The target is bacterial aspartate 1-decarboxylase.

Target sequence: MFRKVLHSKIHQAVVTEARPDYQGSLTIDANLLDQCGMRAHDAILVANCETGARFETYIFSGDRGSGVIGVNGAAAHLAKPGHRIIIIHWAYLDAKEAESHTPSVLLMNSDNTIREIVHHDLDRV

Starting nanobody, numbered sequentially along the chain: QVQLQESGGGLVQAGGSLRLSCAASGNISSINFMGWYRQAPGKEREFVAGIYGRLIVYADSVKGRFTISRDNAKNTVYLQMNSLKPEDTAVYYCAARREGSLDNYWGQGTQVTVSS

A model of the two together, with the target as the first chain:
């Protein structure tokens, strides 16, 4: 049996651009992708901290070190420049893999640099 | 506790320019976002431009016409508004946020009116 589990998360990144006429996706600074094991075209869930909206999309790689977080296509109606978002990346693991899996979470500074990388979910209440 | 004081609003004809200023005072050592929002009558407050440390972000509607800048020595952020349109008419609010916070500190607002 495969379980859908958190693989990694980018916590509270700032949206830097919106391109409503572009292909639907989320552009993410490639340095962030490298640090949390996300790859171009992986599926993600995005949660908007300002509005509560949630939507699924897939990753485009952005310029390394730029701090870019770009909402493209229809997603531009659900998050705007200046909004803070949570980017959630899933994995499908068998029971054995899931027992040894430790999710990576990037805690972001508001300039889209990494403040801290933690290896468990810090969103627990 | 952070206090924000806006200035520079006023009445201007379409195509004109204004420069807004926002001075921050109080306990500002952990402030790493400063920026501008605006609220037109009957509309929700919307983001205009902001400085997030090294990062500068503009709303699509103002990109290319507005320029945000910061004087760290004065703890002041500026909004240069060029090629103003009647649609830019709004109360402009300065905002500041601490690293890790979800909540903004807000200024009192300054009125910008662009006549056709």
């Amino acid at each position: 049996m495969f379980r859908k589990v958190l693989h990694s998360k980018i916590h509270q990144a700032v949206v830097t651009e919106a391109r409503p006429d572009y292909q639907g996706s989320l552009t993410i600074d490639a340095n962030l992708l490298d640090q949390c094991g996300m790859r171009a075209h992986d599926a993600i869930l995005v949660a908007n901290c300002e509005t509560g909206a949630r939507f699924e999309t897939y990753i485009f790689s952005g310029d390394r070190g730029s701090g870019v977080i770009g909402v493209n296509g229809a997603a531009a109606h659900l998050a705007k420049p200046g909004h803070r978002i949570i980017i959630i990346h899933w994995a499908y693991l068998d029971a054995k893999e899931a027992e040894s899996h430790t999710p990576s979470v990037l805690l972001m500074n508001s300039d889209n640099t990494i403040r801290e990388i933690v290896h468990h979910d810090l969103d627990r209440v | 506790q952070v206090q924000l004081q806006e200035s520079g609003g006023g009445l201007v004809q379409a195509g004109g320019s204004l420069r807004l200023s926002c001075a921050a005072s109080g306990n500002i050592s952990s402030i790493n976002f400063m920026g501008w929002y605006r609220q037109a009558p009957g509309k929700e407050r919307e983001f205009v431009a902001g400085i997030y440390g090294r990062l500068i972000v503009y709303a699509d509607s103002v990109k290319g016409r507005f320029t945000i800048s910061r004087d760290n020595a004065k703890n002041t952020v500026y909004l240069q508004m060029n090629s103003l349109k009647p649609e830019d008419t709004a109360v402009y609010y300065c905002a500041a946020r601490r690293e890790g916070s979800l909540d903004n500190y807000w200024g009192q607002g300054t009125q910008v009116t662009v006549s056709s």

All structures here, and every verdict on whether a mutation helps, harms or leaves binding alone, are computed rather than measured.

Round 1 makes R97Q and L102Y in the nanobody's CDR3, and predicted binding is essentially unchanged. Binder Arg97 sits near the like-charged Arg84 of the target, whereas the neutral Gln97 hydrogen-bonds to it. Binder Leu102 only grazes target Gln12 and Arg84, while the larger Tyr102 hydrogen-bonds to Gln12 and lies against Gln12, Cys49 and Arg84. These contacts look more favorable, so they do not explain the lack of a gain. The starting design remains the parent sequence.

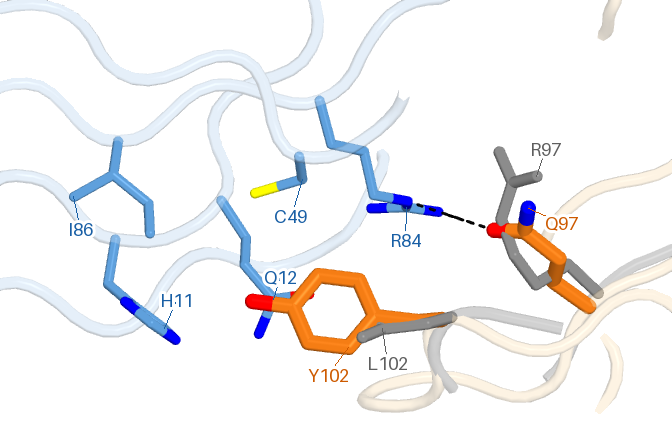
R97Q and L102Y near target Gln12, Cys49 and Arg84, with old side chains in gray, new ones in orange and target residues in blue. Here and below, any dashes link polar atoms that lie close in one sampled model; the discussion ignores those that don't recur across predictions.

Round 2 combines Y52A in CDR2 with S101A in CDR3 and gives a large predicted gain. Binder Tyr52 rests on target Val14 and Ser110 and hydrogen-bonds to the backbone of Gly82. The much smaller Ala52 sits against the target loop at Ser110 and Asp111. Binder residue 101 bonds to target Arg84 through its backbone, as either serine or alanine. Elsewhere, binder Asn32 loses its hydrogen bond to target Ser110, and binder Arg54 leaves target Asp111 and Thr113.

Lost contacts do not readily account for an improvement. Removing the bulky ring may let the surfaces settle together more comfortably, but neither mutation is tested alone. Both enter the parent sequence.

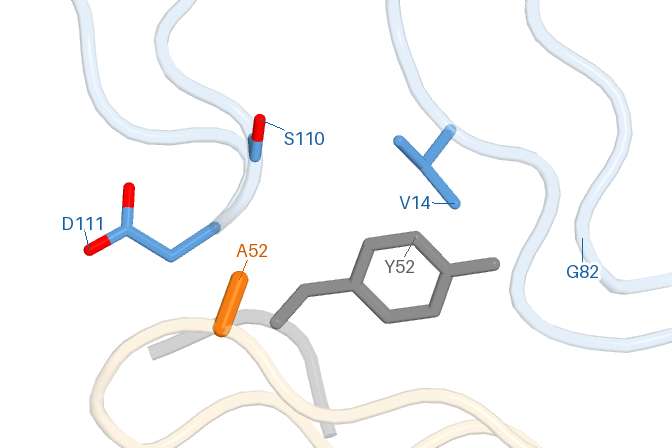
Y52A among target Val14, Gly82, Ser110 and Asp111.

In round 3, N32K in CDR1 and E99Q in CDR3 score far below the parent sequence. Binder Asn32 now only brushes target Ser110, but binder Glu99 lies against target Asn109 and hydrogen-bonds to both the side chain and backbone of Ser110. The variant cannot be placed reliably on the target, so its contacts are unknown. An amide may accept those bonds less well than a carboxylate, or the long lysine may fit poorly beside the loop. Neither mutation is kept.

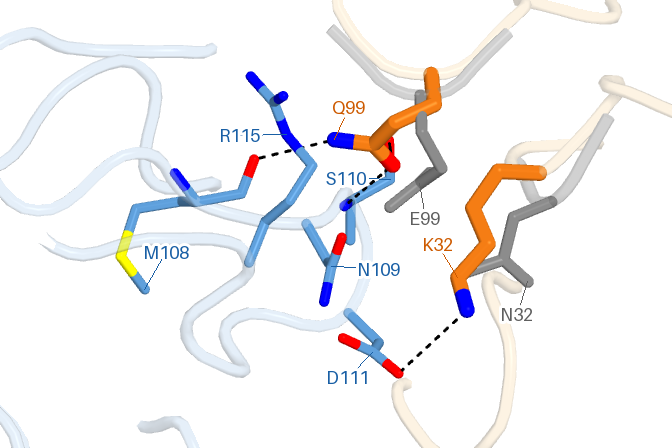
N32K and E99Q beside target Asn109, Ser110, Asp111 and Arg115.

Round 4 tries R97G and L102R, a pair strongly disfavored by the calculation. In the parent sequence, binder Arg97 leans on target Arg84 despite their shared charge, and the backbone of binder Leu102 hydrogen-bonds to the same arginine. No trustworthy complex emerges for the variant, which is dropped. Glycine would remove the packing and could loosen CDR3, while Arg102 would bring its own positive charge toward target Arg84.

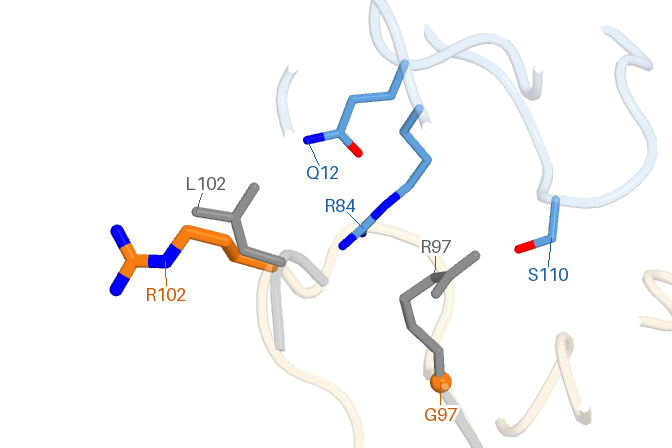
R97G and L102R superposed on the parent's pose, with target Gln12, Arg84 and Ser110.

Round 5 makes L102Y alone, and predicted binding is improved. Leucine and tyrosine form the same backbone hydrogen bond to target Arg84, so the contacts leave the gain unexplained. A side chain with a polar tip may suit the surroundings of target Gln12 and Arg84 better than a purely hydrophobic one. The same mutation brings no net change in round 1, where it accompanies R97Q on a different background. Tyr102 now joins the parent sequence.

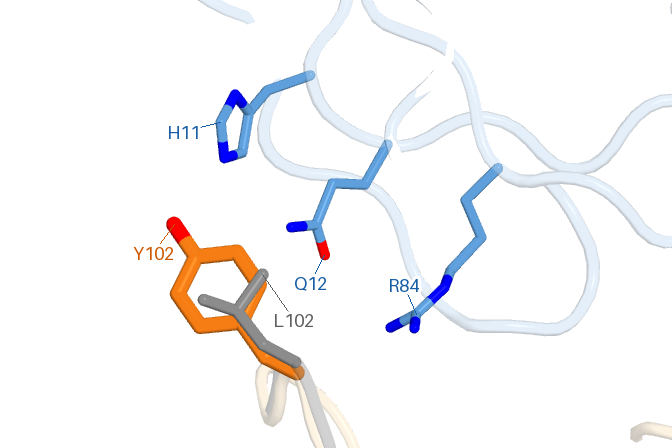
L102Y next to target His11, Gln12 and Arg84.

Round 6 pairs L55H in CDR2 with E99T, at a large predicted loss. Binder Leu55 nestles against target Thr16, Asp111 and Asn112, while binder Glu99 holds the same loop at Asn109 and Ser110. The variant's binding geometry is uncertain. Threonine is probably too short to reproduce the glutamate's hydrogen bonds, and a flat, polar histidine may fill the leucine's space poorly. The parent sequence stands.

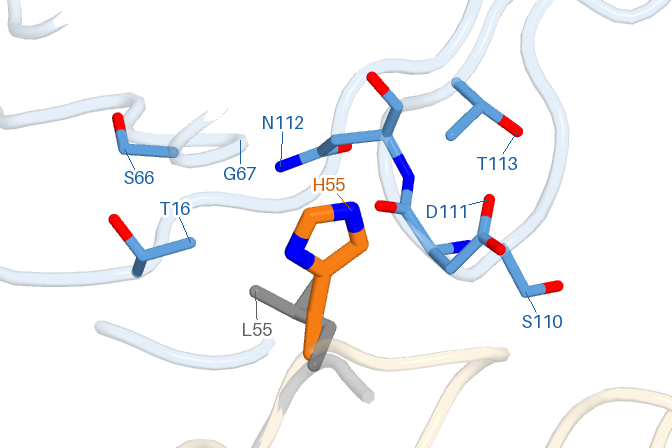
L55H overlaid on the parent's pose, near target Thr16, Asp111 and Asn112.

With Y58F in CDR2 and R97D, the round 7 variant is expected to be a much weaker binder. Binder Tyr58 makes only glancing contact with target Pro81, and binder Arg97 rests against target Arg84. An aspartate facing that arginine looks attractive on charge alone, yet the calculation finds no dependable arrangement. The long Arg97 side chain may matter for packing or for the shape of CDR3, although loss of the Tyr58 hydroxyl could also contribute. Both mutations are discarded.

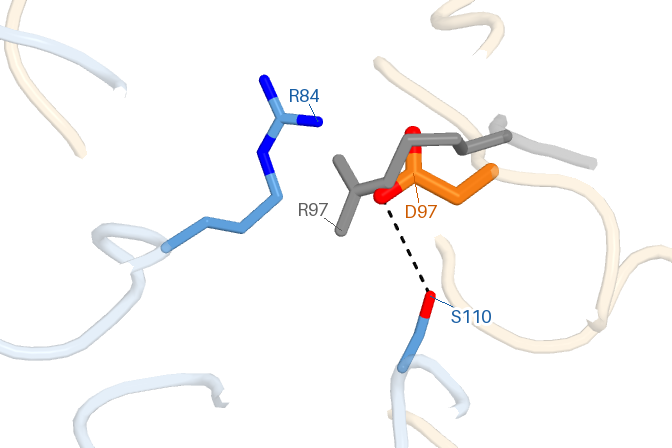
R97D with target Arg84 and Ser110.

Round 8 introduces A101D and scores about level with the parent sequence. Binder Ala101 has a backbone hydrogen bond to target Arg84, whereas Asp101 only skims target Gln12 and Arg84. A negative charge near the arginine may offset the lost bond, or that bond may contribute little. Ala101 is retained.

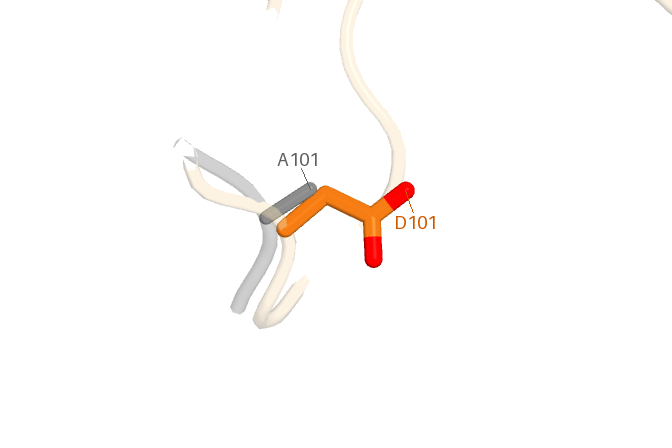
A101D, with no target residue near enough to be drawn.

In round 9, A52Y and V57I in CDR2 sharply reduce predicted binding. The restored Tyr52 contacts target Val14 and Ser110 in place of alanine's Ser110 and Asp111, without regaining its bond to Gly82. Binder Ile57 covers target Thr16 and Pro81, as valine does. Nearby, binder Arg54 gains packing and a salt bridge with target Asp111, while binder Leu55 loses touch with target Thr16.

Added bulk may shift CDR2 in a way that the salt bridge cannot repay. This agrees with round 2 in pointing to a small residue at 52, though the extra carbon at 57 may share the blame. The parent sequence stays as it is.

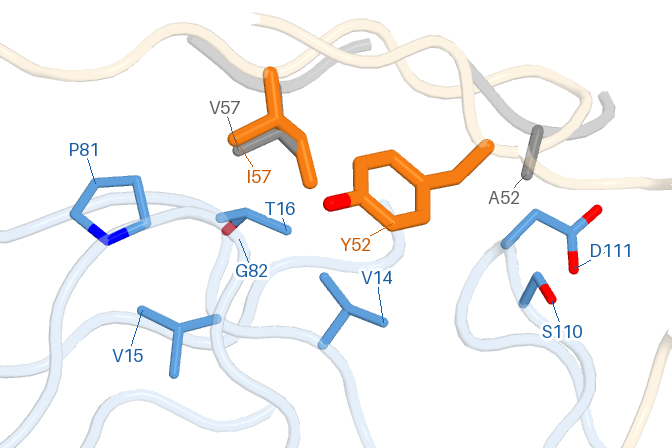
A52Y and V57I facing target Val14, Thr16, Pro81, Ser110 and Asp111.

Round 10 changes the same positions with A52K and V57Y, and the result falls far below the parent sequence. Binder Ala52 fits against target Ser110 and Asp111, and binder Val57 against target Thr16 and Pro81. Both replacements are much larger, so crowding is a plausible cause, but there is no reliable model of the variant to confirm it. Neither is carried forward.

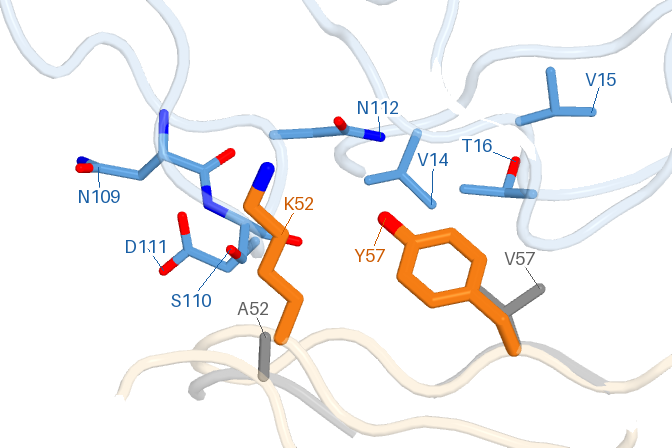
A52K and V57Y placed on the parent's pose, with target Val14, Thr16, Ser110 and Asp111.

Round 11 brings L55V together with G100T in CDR3, and the calculation heavily disfavors them. Binder Leu55 spans target Thr16, Asp111 and Asn112, while binder Gly100 scarcely reaches target Arg115. How the variant would sit is unresolved. Valine is hydrophobic but may be too short to bridge that gap, and threonine could restrict a backbone shape that glycine allows. The pair is set aside.

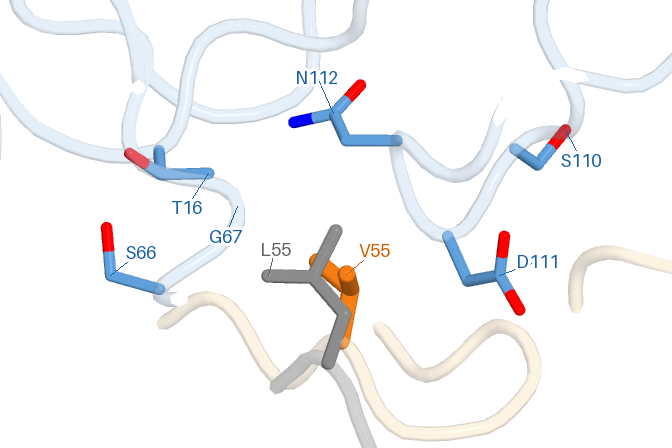
L55V among target Thr16, Gly67, Asp111 and Asn112.

L55F and Y102K, in round 12, produce a large predicted loss. They replace the leucine lying against target Thr16, Asp111 and Asn112 and the tyrosine whose backbone bonds to target Arg84. Without a credible complex, the cause can only be inferred. A rigid phenyl ring may not fit where leucine does, and lysine may be repelled by target Arg84. The parent sequence keeps Leu55 and Tyr102.

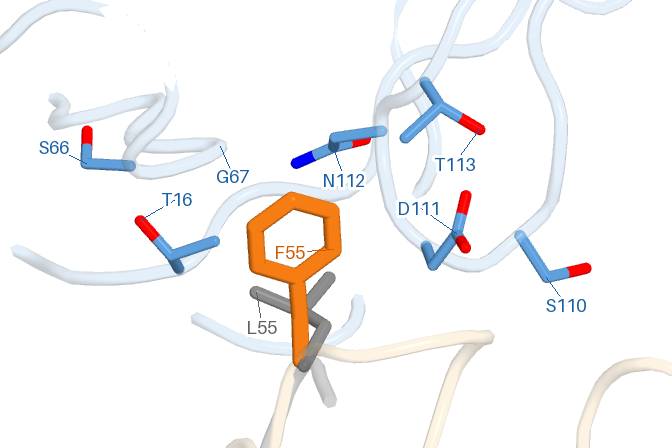
L55F superposed on the parent's pose, beside target Thr16, Asp111 and Asn112.

Round 13 tests N32T and V57P, and predicted binding is greatly reduced. Binder Asn32 is at the fringe of target Ser110 and Asp111, whereas binder Val57 sits directly on target Thr16 and Pro81. The new contacts cannot be assigned with confidence. Proline removes a backbone hydrogen-bond donor and could distort this stretch of CDR2, though its effect cannot be separated from that of Thr32. Neither mutation is adopted.

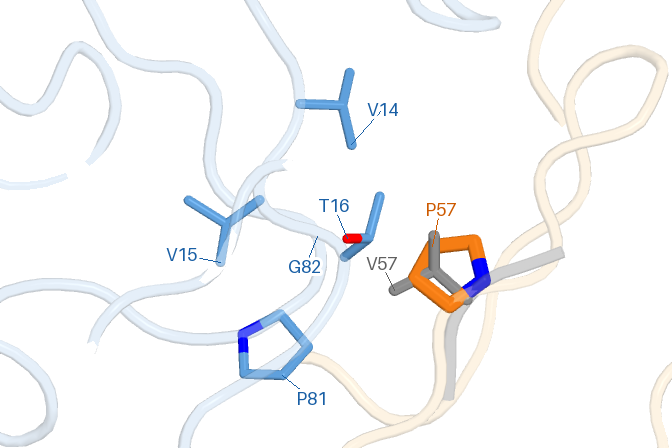
V57P opposite target Thr16, Pro81 and Gly82.

Round 14 makes N32G and Y102D, and this variant is expected to be a stronger binder. Binder Asn32 lightly touches target Ser110 and Asp111, and Gly32 keeps only a marginal contact with Ser110. Binder Asp102 preserves the backbone hydrogen bond to target Arg84 and adds a hydrogen bond to target Gln12. That bond and a negative charge near the arginine offer a reasonable explanation, but glycine may also help by letting CDR1 adjust. Both mutations pass into the parent sequence.

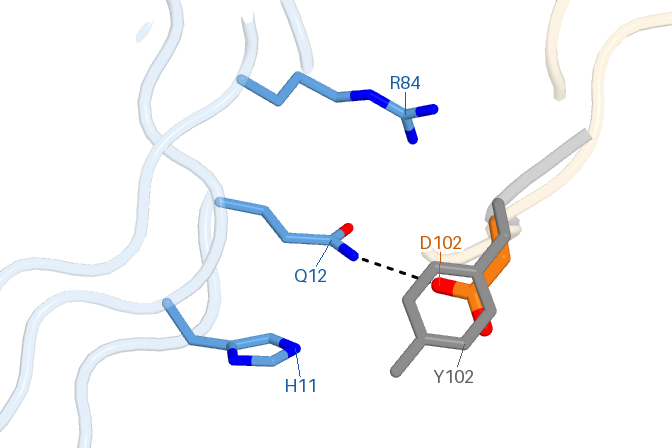
Y102D next to target His11, Gln12 and Arg84.

In round 15, V57R alone scores far below the parent sequence. Binder Val57 offers a compact nonpolar surface to target Thr16 and Pro81, and with arginine there the nanobody has no well-defined placement. Here the loss can be assigned to position 57. A long, charged side chain probably suits this small patch poorly, in keeping with the losses in the pairs containing isoleucine, tyrosine or proline. Valine stays.

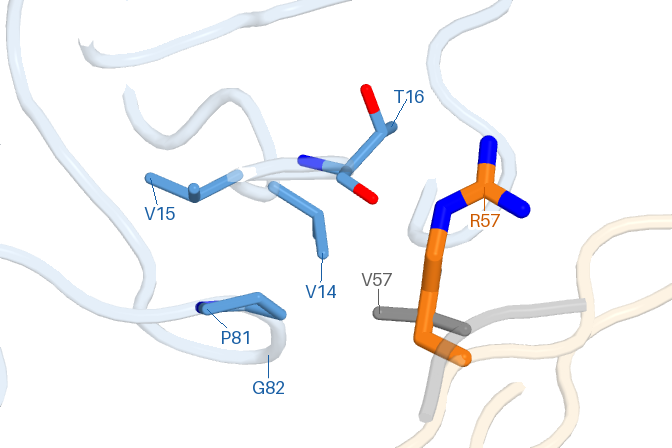
V57R near target Val14, Thr16 and Pro81.

Round 16 combines Y58H and G100N, and predicted binding is reduced. Before and after, binder residue 58 only brushes target Pro81, and binder residue 100 is just within reach of target Arg115. The contacts therefore do not explain the loss, which may arise from the conformation of the nanobody's own loops. The parent sequence is unchanged.

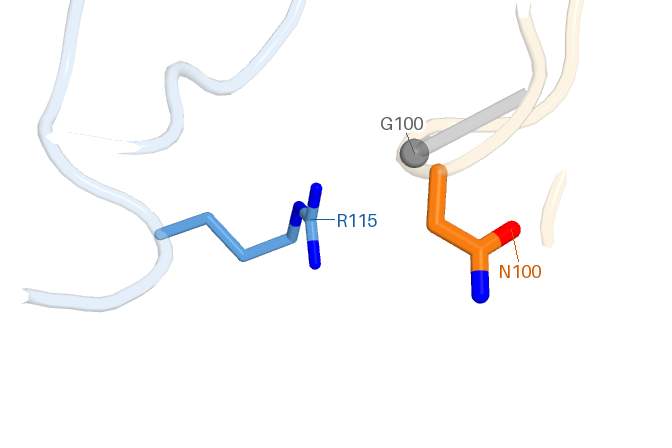
G100N beside target Arg115.

The best design overall is the one from round 14. It carries N32G, Y52A, S101A and L102D relative to the starting nanobody, scores far above it, and has a confidently modelled interface.

Final sequence: QVQLQESGGGLVQAGGSLRLSCAASGNISSIGFMGWYRQAPGKEREFVAGIAGRLIVYADSVKGRFTISRDNAKNTVYLQMNSLKPEDTAVYYCAARREGADDNYWGQGTQVTVSS

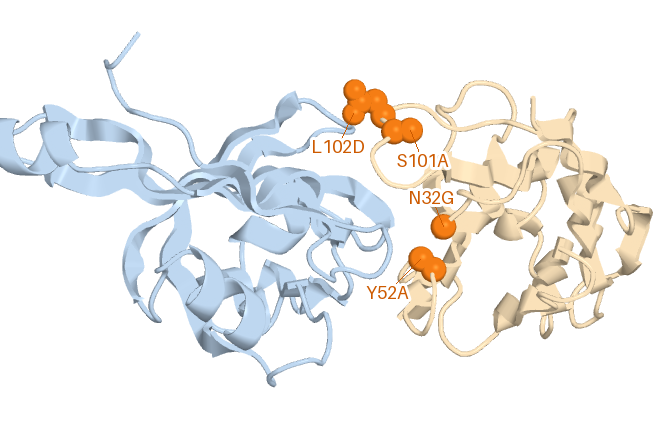
The whole final complex, with the target in pale blue, the binder in pale orange and side chains that differ from the start as orange spheres.

Against this target, the predictions favor a compact, mostly nonpolar surface from CDR2 and the adjoining framework. Binder Phe47, which is never varied, covers target Pro81 and Gly82. Binder Val57 sits on target Thr16 and Pro81, binder Leu55 reaches across target Thr16, Asp111 and Asn112, and binder Ala52 lies against target Ser110 and Asp111. Fit seems to matter more than additional contacts: a small residue at 52, leucine at 55 and valine at 57 are preferred, although most of the evidence comes from paired mutations.

From CDR3, the predictions favor polar contacts, with Glu99 hydrogen-bonding to target Ser110 and Asp102 bonding to target Gln12 and, through its backbone, to Arg84. Tyrosine at 102 also scores above leucine. Binder Arg97 packs against target Arg84 despite the like charge, and no variant that replaces it comes out ahead. Position 101 accepts alanine or aspartate, and the favored design has glycine at the peripheral positions 32 and 100.

The clearest thing to avoid is arginine at binder position 57. Predicted losses in paired mutations also argue against bulk at 52, other replacements of Leu55, Val57, Tyr58, Glu99 or Gly100, glycine or aspartate at 97, and a positive charge at 102.